The target is a DUF3168 domain-containing protein from Halomonas.

Target sequence: MITDFYYICSQSSELQALLNDSNNDIKIFPILAPQGTGYPYIKYQTISVTTYSLLAHDDVADQVRVQVDIFAKKYSDTTSIAKEIRKTFKDLAKVEFRFEDFDNTALVYRYSLEIQFIQDVDFT

Starting binder sequence: MSIEEALKRAEELLEEAKDEKLREKLEELIEALKNGDEDIDDRQGDALVASKEVDDEEIKRKFRELVMAVFEAQ

Modelled complex:
């Protein structure tokens, strides 16, 4: 995929400020965060690719849907990160709320978004 | 979505909620929304925790819709 959630987020100084670890590595992980990762952090994964055709016989575009999960000890940390993601992707993708949850055992909030990209299939 | 839509959903949910703790947290959230308060997120987190204790899927669905409205309003 030409569009990369990680790459776009890593270019944001605001997201770096919210998500960097002590080594200045942004805590955004595909699929699964390493065990012991400190909060807050993001986990993301592609959940679908849907091809849309126009009246022509050729495929025109793919819609790529990415699930983005924000994990934090404070709810306000999840919403601050979610707002910054919405700002970062304002002109690049559609950002929608999916759900929120609280894990009573780990005492961690989970805030889930979906980001929808449109990509030109002519590149393939 | 607007703060007005989020308030409408919060007030509707308050009328339907029977759990005392959830009602308390929804009232606090409603006040935060009316005032445009910086603690809206904290009140929403409190309400989320209370809603986890409610065994009513319609209430849970409406709470999720409320959170969506707040997300879109901010």
């Amino acid at each position: 995929m030409i569009t990369d959630f990680y790459y776009i987020c890593s270019q944001s100084s605001e997201l770096q400020a919210l998500l960097n670890d002590s080594n200045n590595d942004i805590k955004i992980f595909p699929i699964l965060a390493p065990q012991g990762t400190g909060y807050p952090y993001i986990k993301y994964q592609t959940i679908s690719v849907t091809t849309y055709s126009l009246l022509a016989h050729d495929d025109v575009a793919d819609q790529v849907r990415v699930q983005v999960d924000i994990f934090a000890k404070k709810y306000s940390d999840t919403t601050s990160i979610a707002k910054e993601i919405r700002k970062t992707f304002k002109d690049l993708a559609k950002v929608e709320f999916r759900f929120e949850d609280f894990d009573n055992t780990a005492l961690v909030y989970r805030y889930s978004l979906e980001i929808q990209f449109i990509q030109d299939v002519d590149f393939t | 979505m607007s703060i007005e839509e989020a308030l409408k959903r919060a007030e509707e949910l308050l009328e339907e909620a029977k759990d005392e703790k959830l009602r308390e947290k929804l009232e606090e959230l409603i006040e935060a929304l009316k005032n445009g308060d910086e603690d809206i997120d904290d009140r929403q987190g409190d309400a989320l925790v209370a809603s986890k204790e409610v065994d009513d899927e319609e209430i849970k669905r409406k709470f999720r819709e409320l959170v969506m409205a707040v997300f879109e309003a901010q």

Every structure and every effect on binding described here is predicted by computer, not measured.

What happens in the first trial, when the binder's valine 67 changes to tyrosine?

Prediction: The variant scores below the starting design. Neither docks convincingly, so contacts cannot explain the drop. Val67 stays.

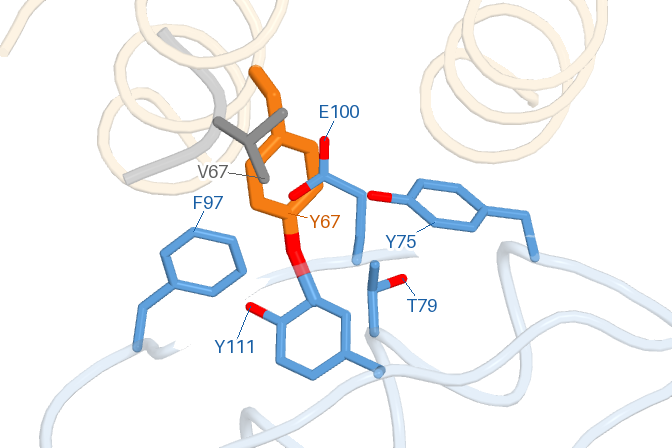
Valine 67 to tyrosine near the target's Phe97 and Glu100, with the old side chain gray, the new one orange and target residues blue. These views use one predicted model apiece and draw its polar contacts as dashes; the text counts only contacts that most of the models share.

What about swapping glutamine 44 to glutamate and arginine 64 to alanine?

Prediction: The modelled interaction gets stronger, making this the best design so far. The binder now settles into place, with Glu44, in its third helix, against the target's Tyr75. Ala64, in its fourth helix, only grazes the target's Phe97 and Glu100. Either swap could be responsible, and both carry forward.

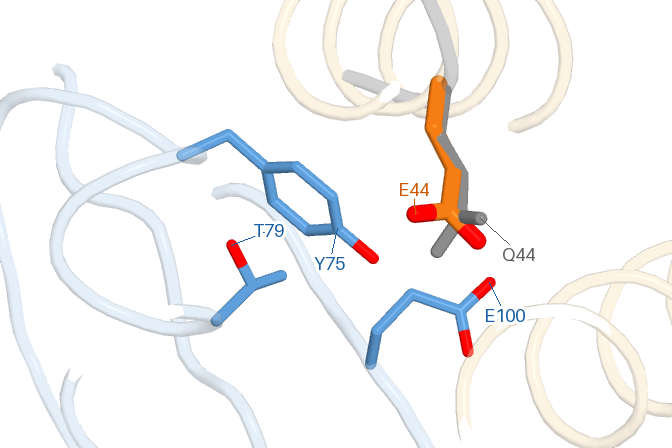
Glutamine 44 to glutamate, with the target's Tyr75, Thr79 and Glu100.

How does valine 49 to proline, within the third helix, fare?

Prediction: It scores far above the best design so far and replaces it. Like valine, proline rests on the target's Phe102 and Tyr109, but its neighbours shift. The binder's Gly45 backbone gains a hydrogen bond to Tyr109, and its Leu48 reaches Phe102. Its Lys52 trades a salt bridge with the target's Asp101 for a hydrogen bond to the backbone of target Glu100. Proline often bends helices and may reseat this one.

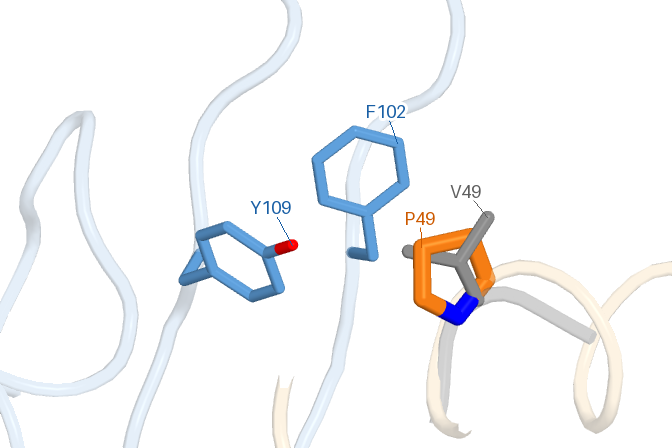
Valine 49 to proline, with the target's Phe102 and Tyr109.

What follows from glutamate 72 to isoleucine together with glutamine 74 to leucine?

Prediction: The modelled interaction gets much weaker, and neither swap is kept. Position 72, in the fourth helix, loses its salt bridge with the target's Arg86. Position 74, at the binder's tail, loses its hydrogen bond to the target's Lys83 and hardly reaches it. These positive residues probably prefer polar partners.

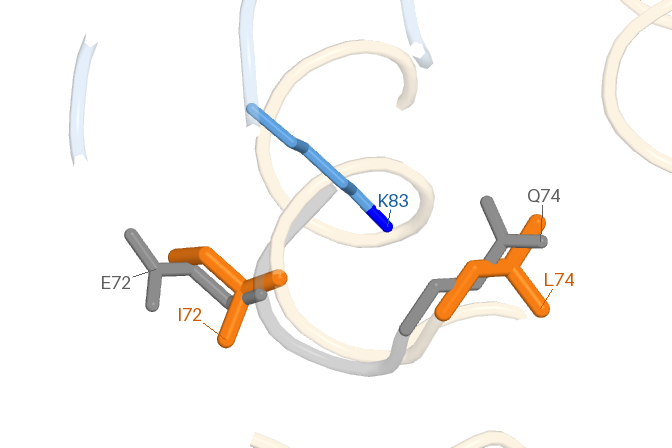
Glutamine 74 to leucine and glutamate 72 to isoleucine near the target's Lys83, with the old binder laid onto the new pose.

Does aspartate 41 to asparagine, in the third helix, make a difference?

Prediction: It scores far below the best design so far, so Asp41 remains. Asparagine still touches the target's Thr79, but loses aspartate's hydrogen bond to it and the salt bridge with the target's Lys83. The two side chains are similar in size, which suggests that the negative charge matters.

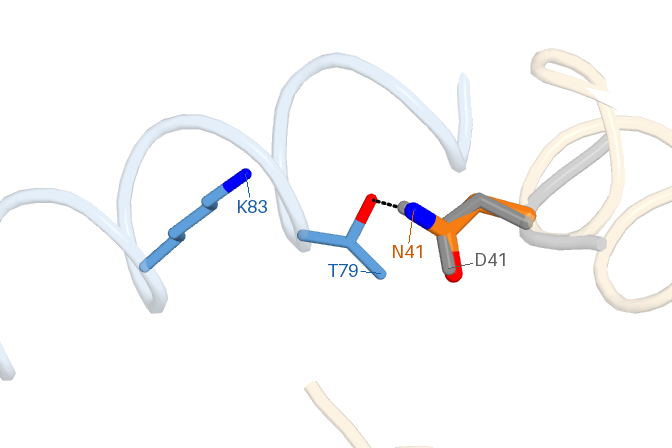
Aspartate 41 to asparagine, with the target's Thr79 and Lys83.

What does glutamine 74 to valine do on its own?

Prediction: The modelled interaction weakens sharply, and the swap is dropped. Valine still lies against the target's Lys83, but its hydrocarbon side chain cannot replace glutamine's hydrogen bond, a likely reason for the decline.

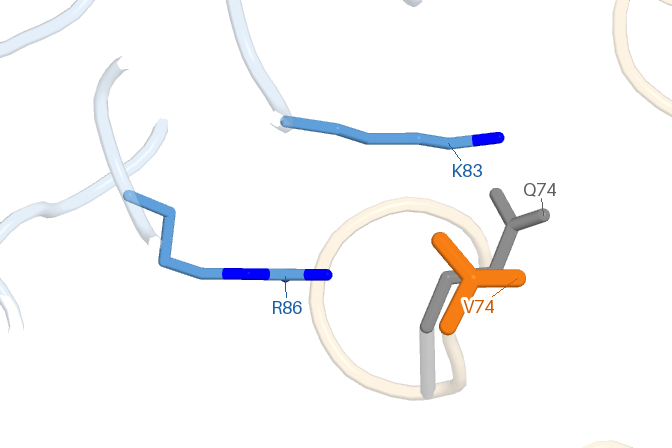
Glutamine 74 to valine, with the target's Lys83 and Arg86.

What if aspartate 41 to tyrosine is paired with glutamate 44 to leucine?

Prediction: The pair scores far below the best design so far and is set aside. No reliable docking remains. Asp41 had bonded to the target's Thr79 and Lys83, and Glu44 had formed a hydrogen bond to its Tyr75. Removing both acids may cost this helix its polar anchors.

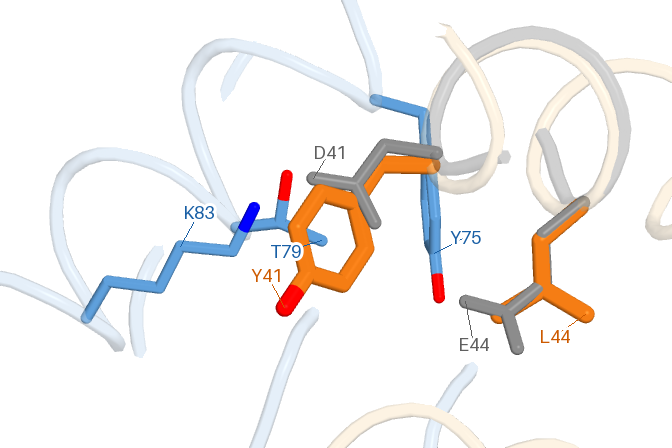
Aspartate 41 to tyrosine and glutamate 44 to leucine, laid onto the earlier pose beside the target's Tyr75, Thr79 and Lys83.

How does glutamine 74 to isoleucine compare?

Prediction: The modelled interaction is much weaker, so Gln74 stays. Isoleucine leans on the target's Lys83, and its backbone gains a hydrogen bond to the target's Arg86. That apparently does not make up for the lost hydrogen bond to Lys83.

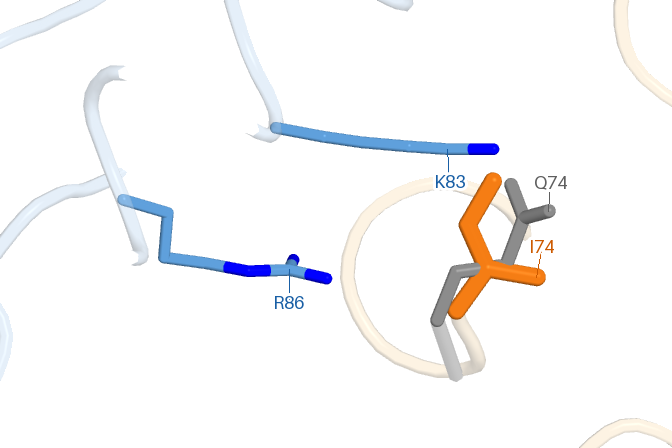
Glutamine 74 to isoleucine, with the target's Lys83 and Arg86.

What comes of glycine 45 to alanine with alanine 64 to glutamate?

Prediction: The variant scores far below the best design so far and is discarded. Its placement becomes uncertain. A methyl group might crowd the spot where the binder's Gly45 backbone bonded to the target's Tyr109, or Glu64 might repel the target's Glu100. This trial cannot separate the two.

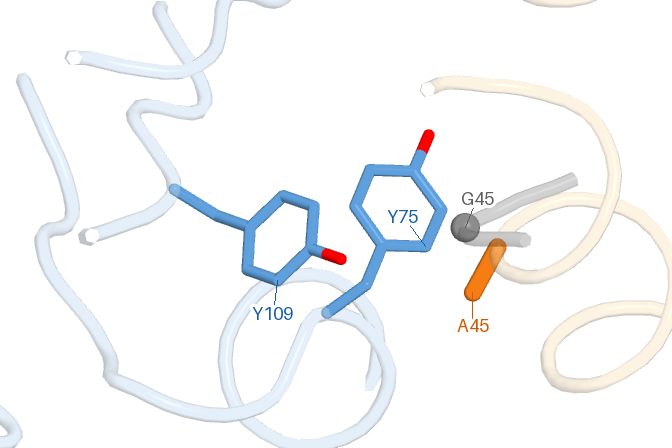
Glycine 45 to alanine, with the target's Tyr75 and Tyr109.

What is the effect of aspartate 41 to threonine plus proline 49 to alanine?

Prediction: The modelled interaction becomes far weaker, and both swaps are left behind. The binder has no dependable position on the target. It gives up both the charge that paired with the target's Lys83 and the ring that lay on its Phe102 and Tyr109, and either could matter.

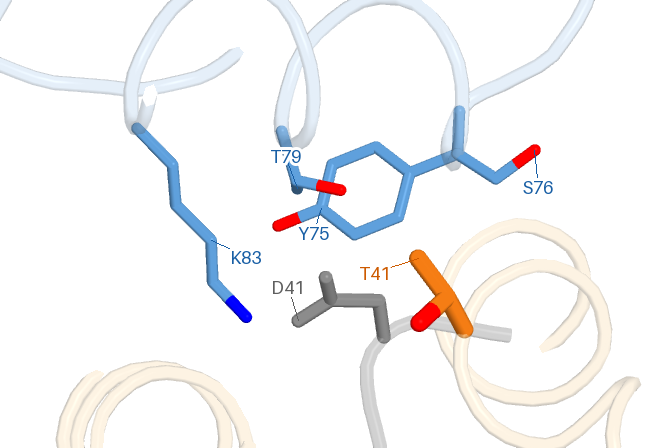
Aspartate 41 to threonine, with the target's Tyr75, Ser76, Thr79 and Lys83.

Where does methionine 68 to valine, in the fourth helix, lead?

Prediction: It scores far below the best design so far, so Met68 is retained. Both side chains touch the target's Phe97, but with valine the binder's Leu48 slips off target Phe102 and its Lys52 no longer rests on target Glu100. The shorter side chain may change how the binder sits.

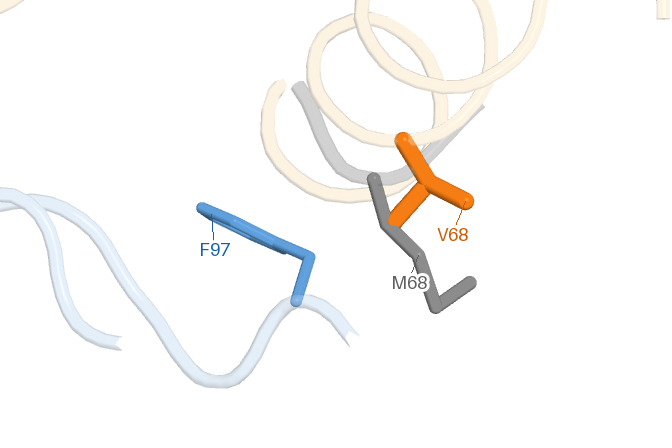
Methionine 68 to valine, with the target's Phe97.

And aspartate 42 to phenylalanine, in the third helix?

Prediction: The modelled interaction gets much weaker, and Asp42 stays. Aspartate only brushes the target's Ser76, yet with phenylalanine no clear docking emerges. That light contact explains little, though a bulky ring may not fit here.

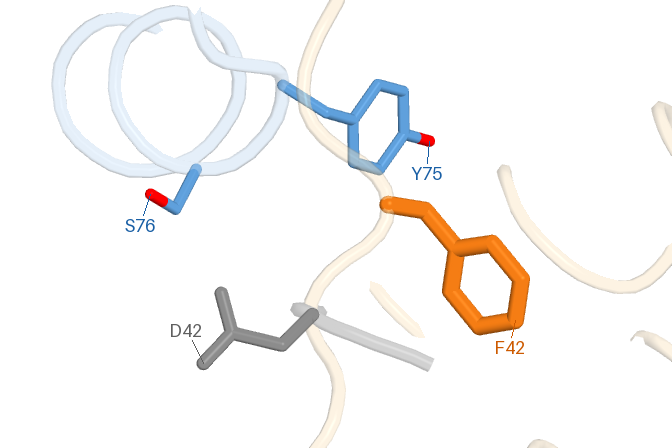
Aspartate 42 to phenylalanine, laid onto the earlier pose beside the target's Tyr75 and Ser76.

What happens with alanine 64 to arginine, the residue originally there?

Prediction: It scores far above the best design so far and takes its place. Where alanine scarcely reached the target, the long, positive arginine lies against its Phe99 and forms a salt bridge with its Glu100. The binder's Phe63 now meets Glu100 too. In hindsight, the second trial's gain probably came from Glu44.

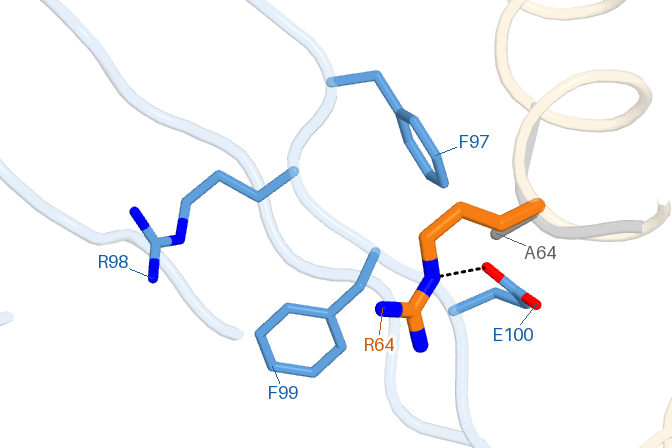
Alanine 64 to arginine, with the target's Phe97, Arg98, Phe99 and Glu100.

What does glutamate 44 to isoleucine bring?

Prediction: The modelled interaction weakens greatly, so Glu44 is kept. Isoleucine still touches the target's Tyr75 but loses the hydrogen bond, and the binder's Lys52 stops resting on target Glu100. Touching Tyr75 seems insufficient. Since the original glutamine is also polar, glutamate's charge may help as well.

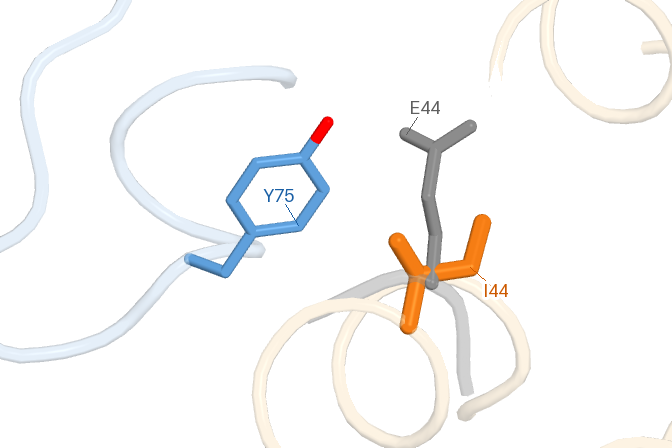
Glutamate 44 to isoleucine, with the target's Tyr75.

How does the binder respond to methionine 68 to tryptophan?

Prediction: The variant scores about level with the best design so far, which keeps Met68. Tryptophan lies against the target's Phe97 as methionine does. The site appears to accept a large hydrophobic side chain without rewarding extra bulk.

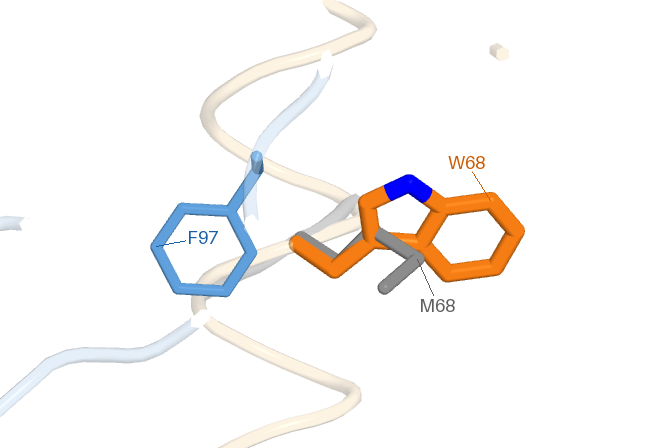
Methionine 68 to tryptophan, with the target's Phe97.

What results from valine 67 to serine alongside methionine 68 to glutamine?

Prediction: The modelled interaction gets weaker, and neither swap is adopted. Both still touch the target's Phe97. Ser67 adds a hydrogen bond to target Glu100, and the binder's Arg64 adds one to the backbone of target Arg98. However, Glu100 loses its salt bridge with the binder's Lys52 and sits near the like-charged binder Glu44, while the binder's Asp42 loses a hydrogen bond to target Ser76. Polar side chains probably suit Phe97's ring less well.

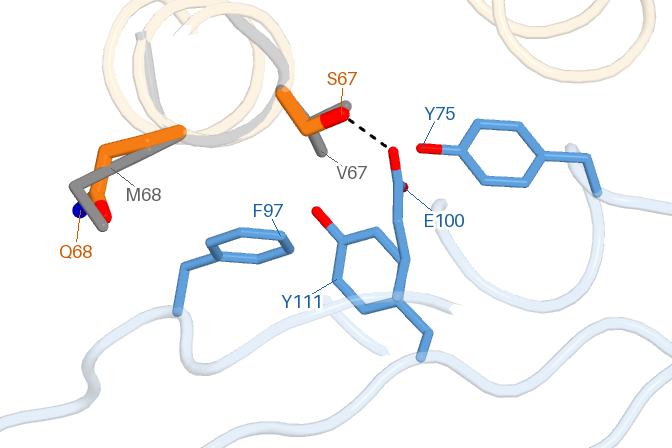
Valine 67 to serine and methionine 68 to glutamine, with the target's Tyr75, Phe97, Glu100 and Tyr111.

The best design overall comes from trial 13. It differs from the start only by glutamine 44 to glutamate and valine 49 to proline, yet its modelled interaction is far stronger and its placement confident.

Final binder sequence: MSIEEALKRAEELLEEAKDEKLREKLEELIEALKNGDEDIDDREGDALPASKEVDDEEIKRKFRELVMAVFEAQ

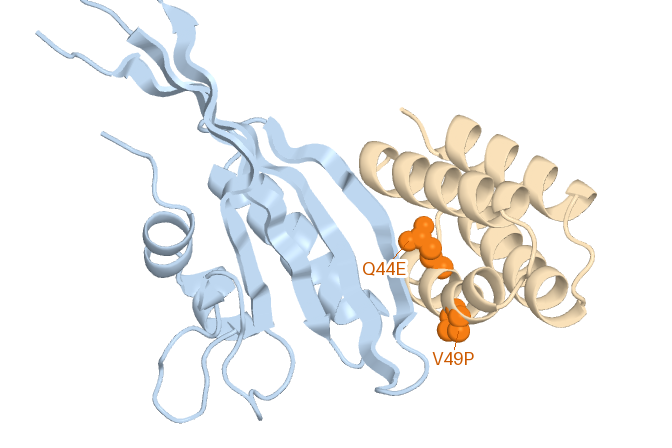
The final complex, with the target pale blue, the binder pale orange and side chains that differ from the start as orange spheres.

Against this target, the predictions favor polar partners for its helix: binder Asp41 for Thr79 and Lys83, Asp42 for Ser76, Glu44 for Tyr75, and Gln74 beside Lys83. On the target's strands, they favor binder Gly45, Leu48 and Pro49 against Tyr109 and Phe102, with positive Lys52 and Arg64 pairing with Glu100. The target's Phe97 is covered by hydrophobic binder residues: Val67, a large side chain at 68, and Phe71, which also reaches target Tyr111 and Leu113. The predictions argue against neutralizing the binder's Asp41, placing hydrophobic side chains at 42, 44 or 74, shortening 64 or 68, or making 67 and 68 polar together.